Antibody Fv design against a Mesorhizobium RovC-like protein

The binder covered a mostly helical surface of the T6SS transcription factor RovC-like DNA binding domain-containing protein from Mesorhizobium. This surface mixed aromatic and aliphatic side chains with scattered charges. Both the complexes and the binding outcomes described here were computed, not measured.

Target sequence: MEDRLLQPAVVDEVPWAESLTAYDNEHFRIYLRLIDACADNAGEEEMAQAILGIDPAQEPARARKAVRSHLARAHWLVTSGYKELFSLKKTKRRRLL

Starting Fv: VH: EVHLVESGGALVKPGGSLKLSCAASGFNIEEGRLSWVRQTPDKRLEWVATIIYVLELIYYPDSVKGQFTISRDNAKNTLYLQMSSLKSEDTAMYYCSIEDVDDDVYWGQGTSVTVSS VL: DVLMTQTPLSLPVSLGDQASISCKSSQSLSHPKYPDFLEWYLQKPGQSPKLLVYKASNRASGVPDRFSGSGSGTDFTLKISRVEAEDLGTYYCFQLSHLSYAFGGGTKLEIK

A model of the two together, with the target as the first chain:
Amino acid sequence: MEDRLLQPAVVDEVPWAESLTAYDNEHFRIYLRLIDACADNAGEEEMAQAILGIDPAQEPARARKAVRSHLARAHWLVTSGYKELFSLKKTKRRRLL
Amino acid sequence: EVHLVESGGALVKPGGSLKLSCAASGFNIEEGRLSWVRQTPDKRLEWVATIIYVLELIYYPDSVKGQFTISRDNAKNTLYLQMSSLKSEDTAMYYCSIEDVDDDVYWGQGTSVTVSS
Amino acid sequence: DVLMTQTPLSLPVSLGDQASISCKSSQSLSHPKYPDFLEWYLQKPGQSPKLLVYKASNRASGVPDRFSGSGSGTDFTLKISRVEAEDLGTYYCFQLSHLSYAFGGGTKLEIK
Repeated sequence: MEDRLLQPAVVDEVPWAESLTAYDNEHFRIYLRLIDACADNAGEEEMAQAILGIDPAQEPARARKAVRSHLARAHWLVTSGYKELFSLKKTKRRRLL
Repeated sequence: EVHLVESGGALVKPGGSLKLSCAASGFNIEEGRLSWVRQTPDKRLEWVATIIYVLELIYYPDSVKGQFTISRDNAKNTLYLQMSSLKSEDTAMYYCSIEDVDDDVYWGQGTSVTVSS
Repeated sequence: DVLMTQTPLSLPVSLGDQASISCKSSQSLSHPKYPDFLEWYLQKPGQSPKLLVYKASNRASGVPDRFSGSGSGTDFTLKISRVEAEDLGTYYCFQLSHLSYAFGGGTKLEIK
């Protein structure tokens, strides 16, 4: 793998846990871009292509599934997941940053 | 104990501008999800802005996008709402609200904004 | 945008009665992987709103167990098993499942 990779590979369905996952840590920018795009009323096909790098004309089912899965995780992040970054049990994490 | 104190509400003419403040004590505004919510005279509640500092994320409903701007000053532990091009439908009690990492939610007492000729 | 509809608008009760308040959303708040982010607030006269329930059914800190939230998808209910004088005021539901956050119109709980 060249160090010139600009964006991590996306899966069709985001790995789900009640806490932040390794996948989440690698895809934080994608989640925030999805939130911004939703706030600007972007459609699913636009988000699939521009943010996830999935061609909705060639892979319409994959595009829909991946956008909805990543959006759901992004919504969870802004509603609940961000709290893990500040938990008292995460004091060690703050020092490592 | 967490306390939120809103200020800066006033009577303004249509087309005017106003900046509201929410001073926080007992809570670090860098943490949590911080919002402005308004209550119109008919007692309806409307969310109008949110900031999550750790995510560098700010968002608004379509109804106030481009009109309101949420911001903060971490040194003063204070949240702001800049309002421009005010209309009569912006008349409301404006509250700041904070959800902390323990799922507790705090509201200030509100500051009153009246937009009238 | 998500429209939240509360019924009834006014709910007269006697102290000790059970009260039931409905909140319906124009779009499903459900997702297969995360809870319905639906909250209930009480605003007592002259006060700011206070959180009672989050994630549809979780009571907030310090909220008596006579308050219970239930429902999923588009239909949500707040029940008060035995109304006390301190429970009077206006109840609001609030959805966070969609980024266009929205409150219900409110239900005023008052004495007959």

Binder residues carry HC (heavy chain) or LC (light chain), numbered sequentially along each chain; unprefixed residues are the target's. At the start, the heavy chain lay over Val78, Tyr82, Lys83 and Phe86, and the light chain over Trp16, Ala72, His75, Trp76 and Thr79. Each trial was built on the running best, initially the starting Fv.

Trial 1. After LC K33Y and Y34W in CDR-L1, predicted affinity was on par with the running best. LC Tyr33 gave up the lysine's salt bridge to Glu13 but kept its packing and backbone hydrogen bond with Trp16. LC Trp34 added His75 to the tyrosine's contacts with Trp16, Ala72 and Trp76. The changes may have offset each other, and neither was kept.

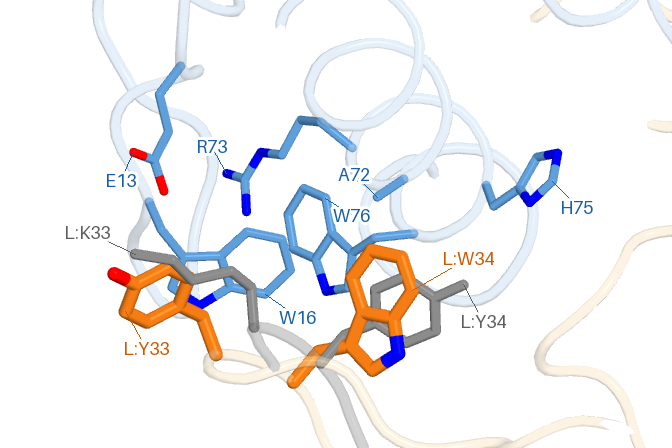
LC K33Y and Y34W near Glu13, Trp16 and His75, with old side chains gray, new ones orange and target residues blue. Here and below, any dashes link polar atoms that lie close in one sampled model; the discussion ignores those that don't recur across predictions.

Trial 2. The model suggested that HC V54I and LC F37L left affinity about where it was. HC Ile54 in CDR-H2 still lay against Leu85 and Phe86, and LC Leu37 against Thr79, so both hydrophobic replacements appeared to fill the same roles. New framework contacts with Asp40 and Asn41 brought no evident benefit, and the pair was dropped.

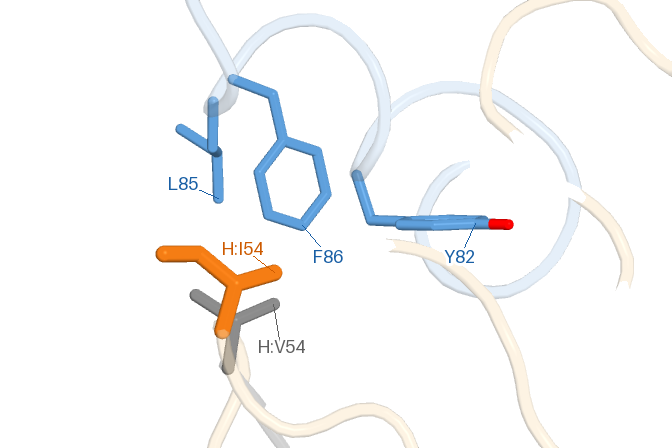
HC V54I beside Tyr82, Leu85 and Phe86.

Trial 3. The LC S100P variant's affinity was estimated to be higher than that of the running best. The CDR-L3 serine had made no steady contact, and the proline only grazed Asn41, but the pose shifted. HC Arg33 gained a hydrogen bond to the Val78 backbone, HC Leu55 and HC Leu57 moved from Val78 to Leu32, and HC Lys65 lost its bond to Ala39. Proline restricts the backbone and may have shaped the loop for this seating. The substitution was carried forward.

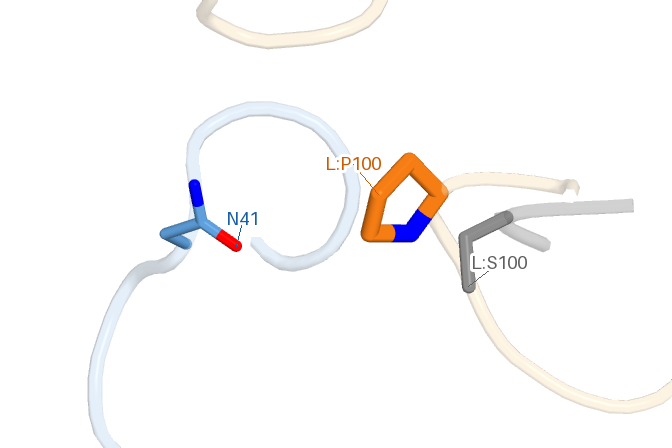
LC S100P beside Asn41.

Trial 4. With HC E31V, HC G32M and LC Y101W, predicted binding was far looser than the running best. No reliable pose emerged, so new contacts could not be read. In CDR-H1, HC Glu31 had rested on Phe86 and HC Gly32 had skirted Tyr82 and Phe86, while LC Tyr101 had brushed Val78. Added bulk may not have fitted, but no single cause was isolated. The set was discarded.

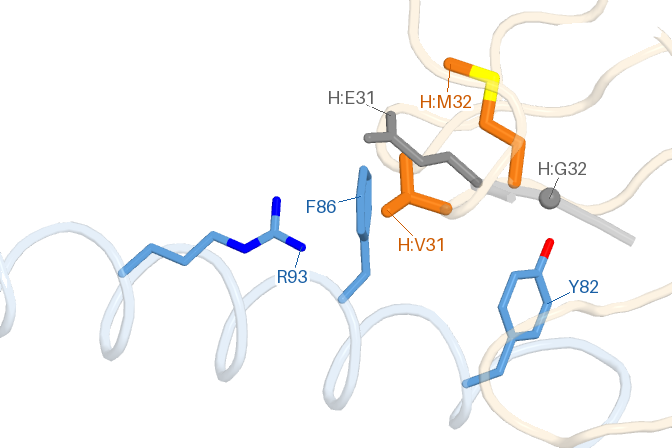
HC E31V and G32M near Tyr82, Phe86 and Arg93.

Trial 5. After LC Y34F, L96P and Y101F, the model showed a large loss in affinity. LC Phe34 kept Trp16 and Trp76 but lost Ala72, LC Pro96 retained little of the leucine's packing on Thr79, and LC Phe101 made no steady contact. Heavy-chain contacts with Leu32, Asp36 and Ala39 also disappeared, suggesting a disturbance across the interface. None of these was kept.

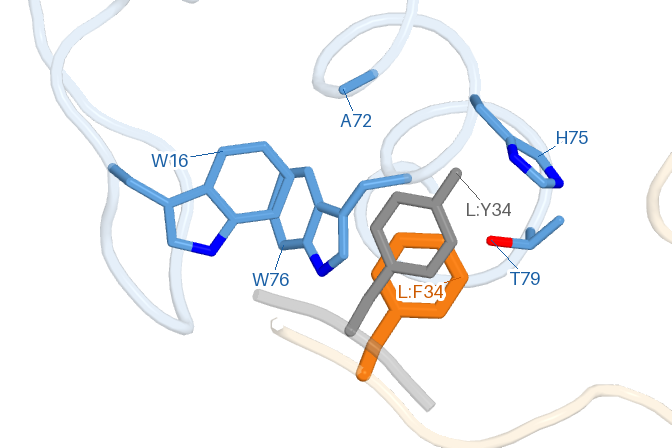
LC Y34F with Trp16, Ala72, His75, Trp76 and Thr79.

Trial 6. The model suggested that LC K33Y, F37Y and Y101P left affinity far lower than before. LC Tyr33 stayed on Trp16, and LC Tyr37 added hydrogen bonds to Thr79 and Ser80. However, LC Pro101 lost the marginal Val78 contact, and HC Asp62 lost its backbone bond with Ala39. The recurrence of LC position 101 in large losses cast suspicion on it without proving it responsible. The running best stood.

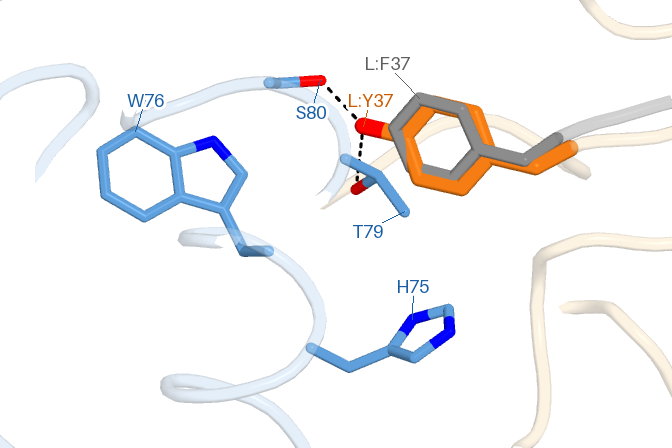
LC F37Y with His75, Trp76, Thr79 and Ser80.

Trial 7. The affinity of the HC R33A and D103F variant was estimated to be far below the running best. HC Ala33 lost the arginine's bond to the Val78 backbone and most of its packing on Tyr82. In CDR-H3, HC Phe103 replaced a salt bridge to Lys83 with nonpolar contact. Either loss could have mattered, and a new backbone bond from HC Asp100 to Lys83 apparently did not compensate. Both substitutions were dropped.

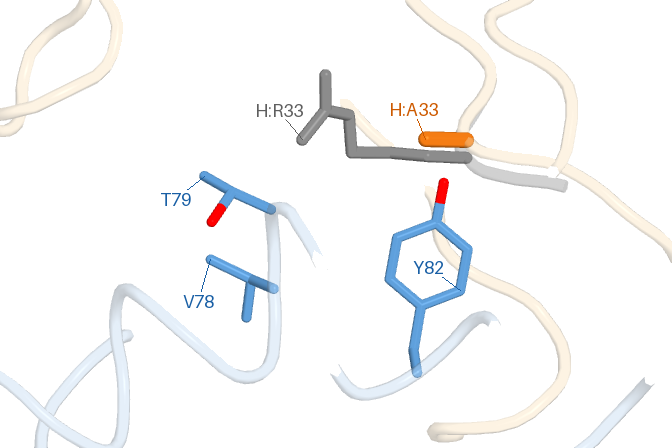
HC R33A beside Val78, Thr79 and Tyr82.

Trial 8. With HC E30D, the binder was predicted to be on par with the running best. Both acids were only just within reach of Phe86, so shortening this peripheral side chain probably changed little. It was not adopted here.

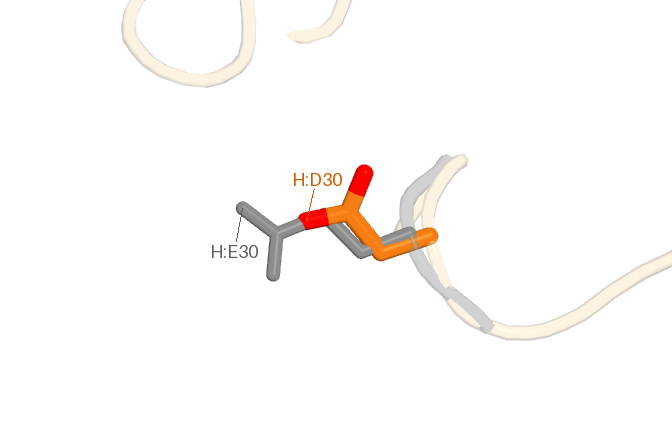
HC E30D, with no target residue close enough to be drawn.

Trial 9. After HC E30D, HC I58E and LC L99P, the model showed a gain in affinity. HC positions 30 and 58 stayed at the fringes of Phe86 and Asp36, respectively. LC Pro99 kept the leucine's packing on Cys38 and Ala39 but lost Ile35 and His75. LC Pro100 settled onto Ala39, while HC Asp62 lost its backbone bond there. Adjacent prolines may have stiffened CDR-L3 usefully, though HC I58E could also have contributed. All three were carried forward.

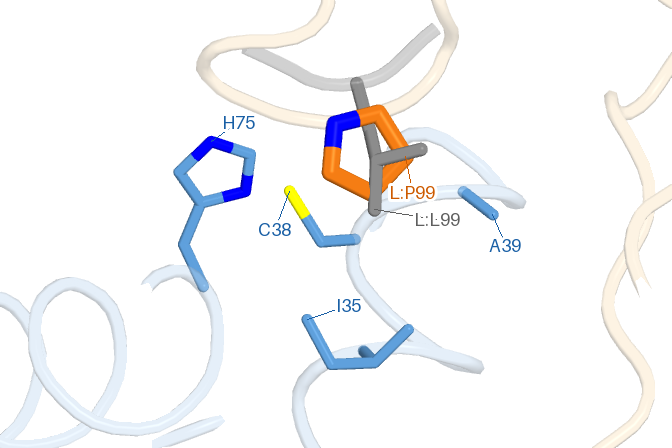
LC L99P with Ile35, Cys38, Ala39 and His75.

Trial 10. The model suggested that LC L96P left affinity about unchanged. In this background LC Leu96 was already scarcely in contact with Thr79, as was the proline, so there was probably little packing to lose. It was not kept.

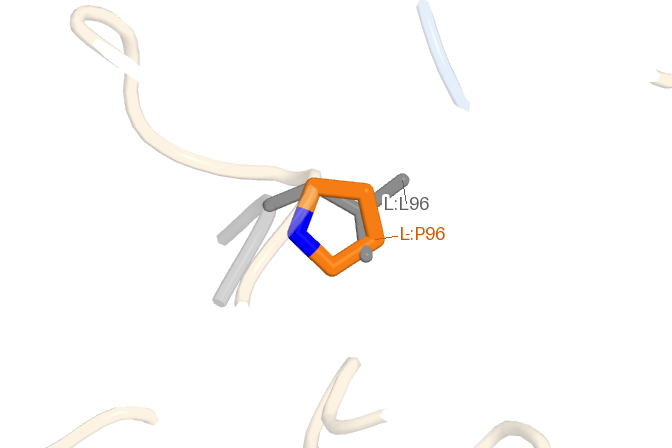
LC L96P, with no target residue near enough to appear.

Trial 11. The LC P100I variant's affinity was estimated to be lower than that of the running best. Isoleucine kept the Ala39 contact but lost Asn41. HC Arg33 lost its bond to the Val78 backbone, although HC Asp62 regained its bond with Ala39. Proline had now outperformed both serine and isoleucine, consistent with a role in loop shape, and it stayed.

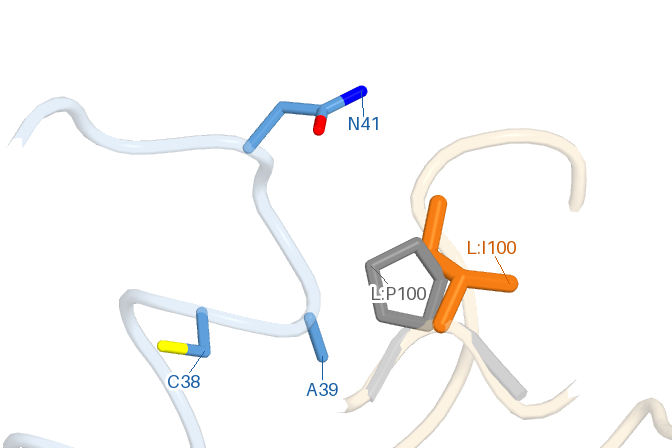
LC P100I beside Cys38, Ala39 and Asn41.

Trial 12. With LC K33W, predicted binding matched the running best. Tryptophan lay against Trp16 as lysine had, suggesting that this contact neither needed a charge nor rewarded a larger ring. It was not adopted.

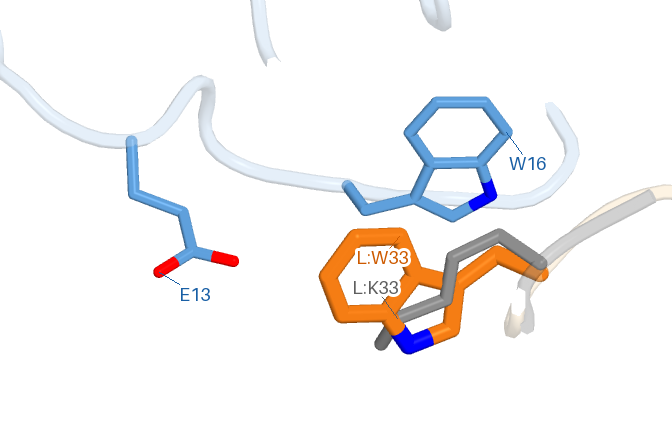
LC K33W near Glu13 and Trp16.

Trial 13. After LC Y101V, the model showed a loss in affinity. The tyrosine had only brushed Val78, and valine made no steady contact. So small a contact hardly explained the result; the tyrosine may have supported CDR-L3 or the pairing of the chains. It was retained.

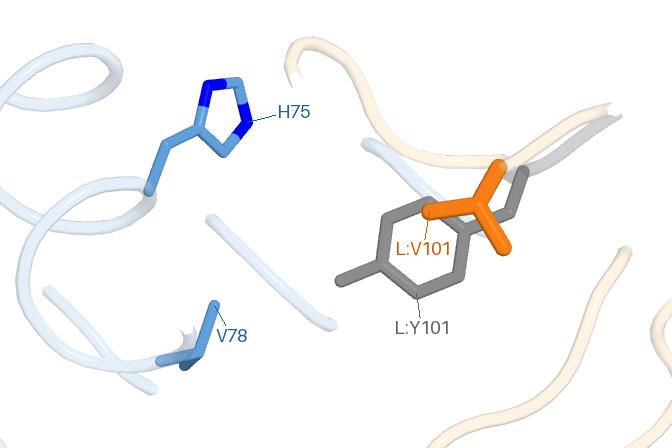
LC Y101V near His75 and Val78.

Trial 14. The model suggested that LC K33N and Y34Q left affinity higher than before. LC Asn33 stayed on Trp16. Where the tyrosine had packed against Trp16 and Ala72, LC Gln34 lay against Trp16 and Trp76 and hydrogen-bonded to the backbones of Ala72 and Trp76. LC His31 left Trp16 and, with LC Phe37, gained His75, while LC Pro99 reached Ile35. The glutamine's flexible amide plausibly anchored the loop to the helix, although it was not tested alone. Both substitutions were carried forward.

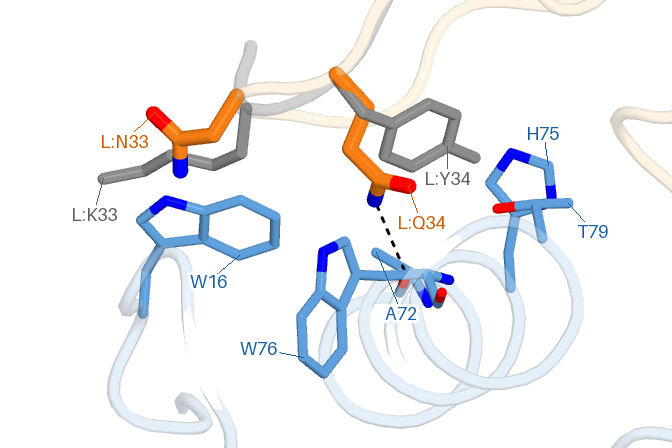
LC K33N and Y34Q with Trp16, Ala72, His75 and Trp76.

Trial 15. The LC H31F variant's affinity was estimated to be close to that of the running best. Either ring rested on Ala72 and His75, so shape seemed more relevant than polarity. A backbone bond to His75 passed from LC Leu96 to LC Ser97, and HC Asp62 lost its packing on Asp40. The histidine stayed.

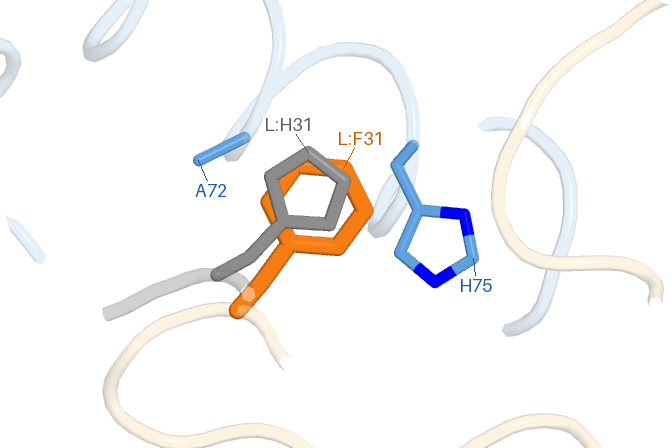
LC H31F beside Ala72 and His75.

Trial 16. With LC N33Y, Q34I and F37M, predicted binding was looser than the running best. LC Tyr33 kept Trp16. LC Ile34 packed against Trp16, Ala72 and Trp76 but lacked the amide needed for the backbone bonds, and LC Met37 kept Thr79 while losing His75. Either loss might have accounted for the decline, and the set was dropped.

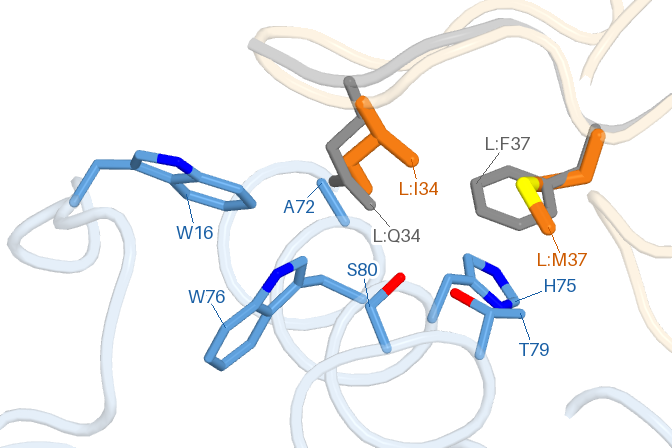
LC Q34I and F37M with Trp16, Ala72, His75, Trp76 and Thr79.

Trial 17. After LC Q34T, S97Q and P99V, the model showed a large loss in affinity. The shorter LC Thr34 kept only its packing on Trp76. LC Gln97 hydrogen-bonded to His75, which the serine had merely grazed, but LC Val99 lost the proline's hold on Ile35, Cys38 and Ala39. Heavy-chain contacts with Leu32 and Asp36 went too. Both light-chain loops had probably lost anchors, and nothing was kept.

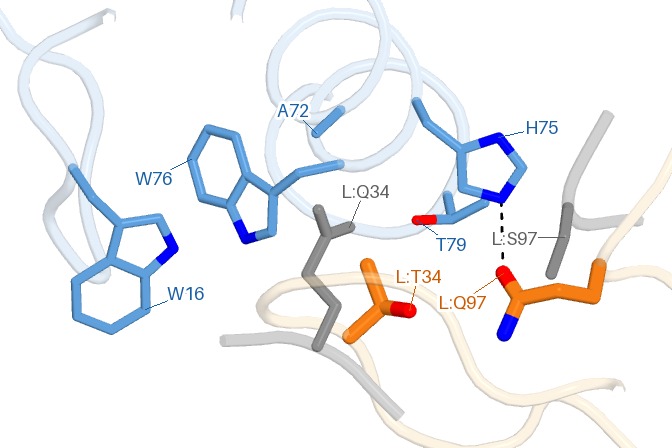
LC Q34T and S97Q with Trp16, Ala72, His75 and Trp76.

Trial 18. The model suggested that HC E31Q left affinity where it was. Glutamine rested on Phe86 as glutamate had, implying that the charge mattered little. The running best was unchanged.

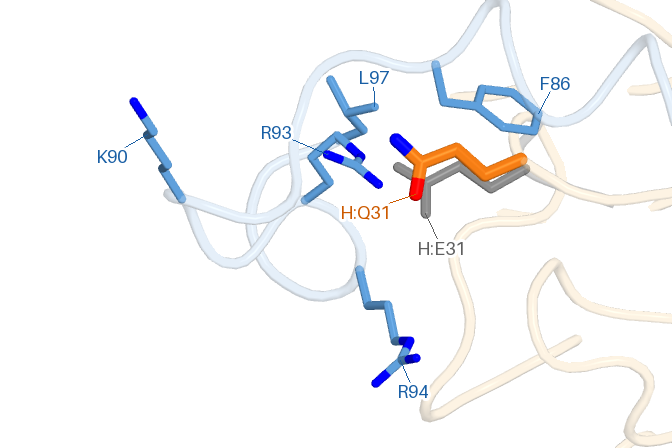
HC E31Q near Phe86, Lys90 and Arg93.

The best design overall came from trial 14 and carried HC E30D and I58E with LC K33N, Y34Q, L99P and S100P. Its modelled interface was confident, and it was predicted to bind far better than the starting Fv.

Final Fv: VH: EVHLVESGGALVKPGGSLKLSCAASGFNIDEGRLSWVRQTPDKRLEWVATIIYVLELEYYPDSVKGQFTISRDNAKNTLYLQMSSLKSEDTAMYYCSIEDVDDDVYWGQGTSVTVSS VL: DVLMTQTPLSLPVSLGDQASISCKSSQSLSHPNQPDFLEWYLQKPGQSPKLLVYKASNRASGVPDRFSGSGSGTDFTLKISRVEAEDLGTYYCFQLSHPPYAFGGGTKLEIK

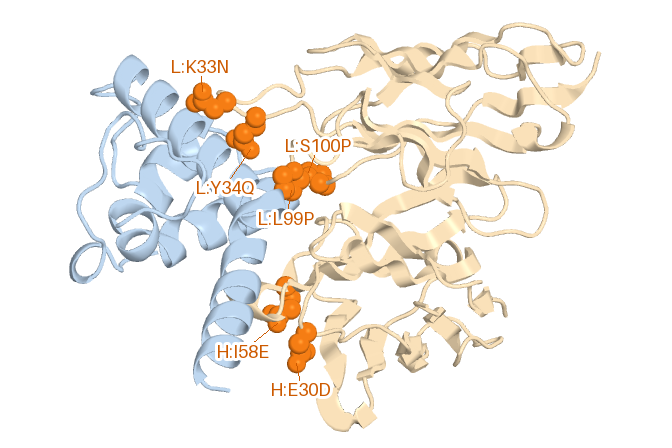
The final complex, with the target pale blue, the binder pale orange and side chains that differ from the start as orange spheres.

On the heavy chain, the predictions favored keeping HC Arg33 against Val78 and Tyr82, and the acids HC Glu99 and HC Asp103 at Lys83. Aliphatic side chains at HC positions 52, 54, 55 and 57 covered the patch spanning Leu32, Val78, Tyr82, Leu85 and Phe86, although only position 54 was varied. On the light chain, they favored prolines at LC positions 99 and 100 beside Ala39, glutamine at LC position 34 to reach the backbones of Ala72 and Trp76, and tyrosine at LC position 101. LC position 33 accepted varied side chains, and LC position 31 and HC positions 30 and 31 tolerated similar replacements.

The predictions argued against replacing LC Pro100 or LC Tyr101, and against removing HC Arg33 and HC Asp103 together. Enlarging HC Gly32 and removing the amide of LC Gln34 also looked risky, though both were tested only in combinations. Extra hydrogen bonds did not rescue variants that lost these supports.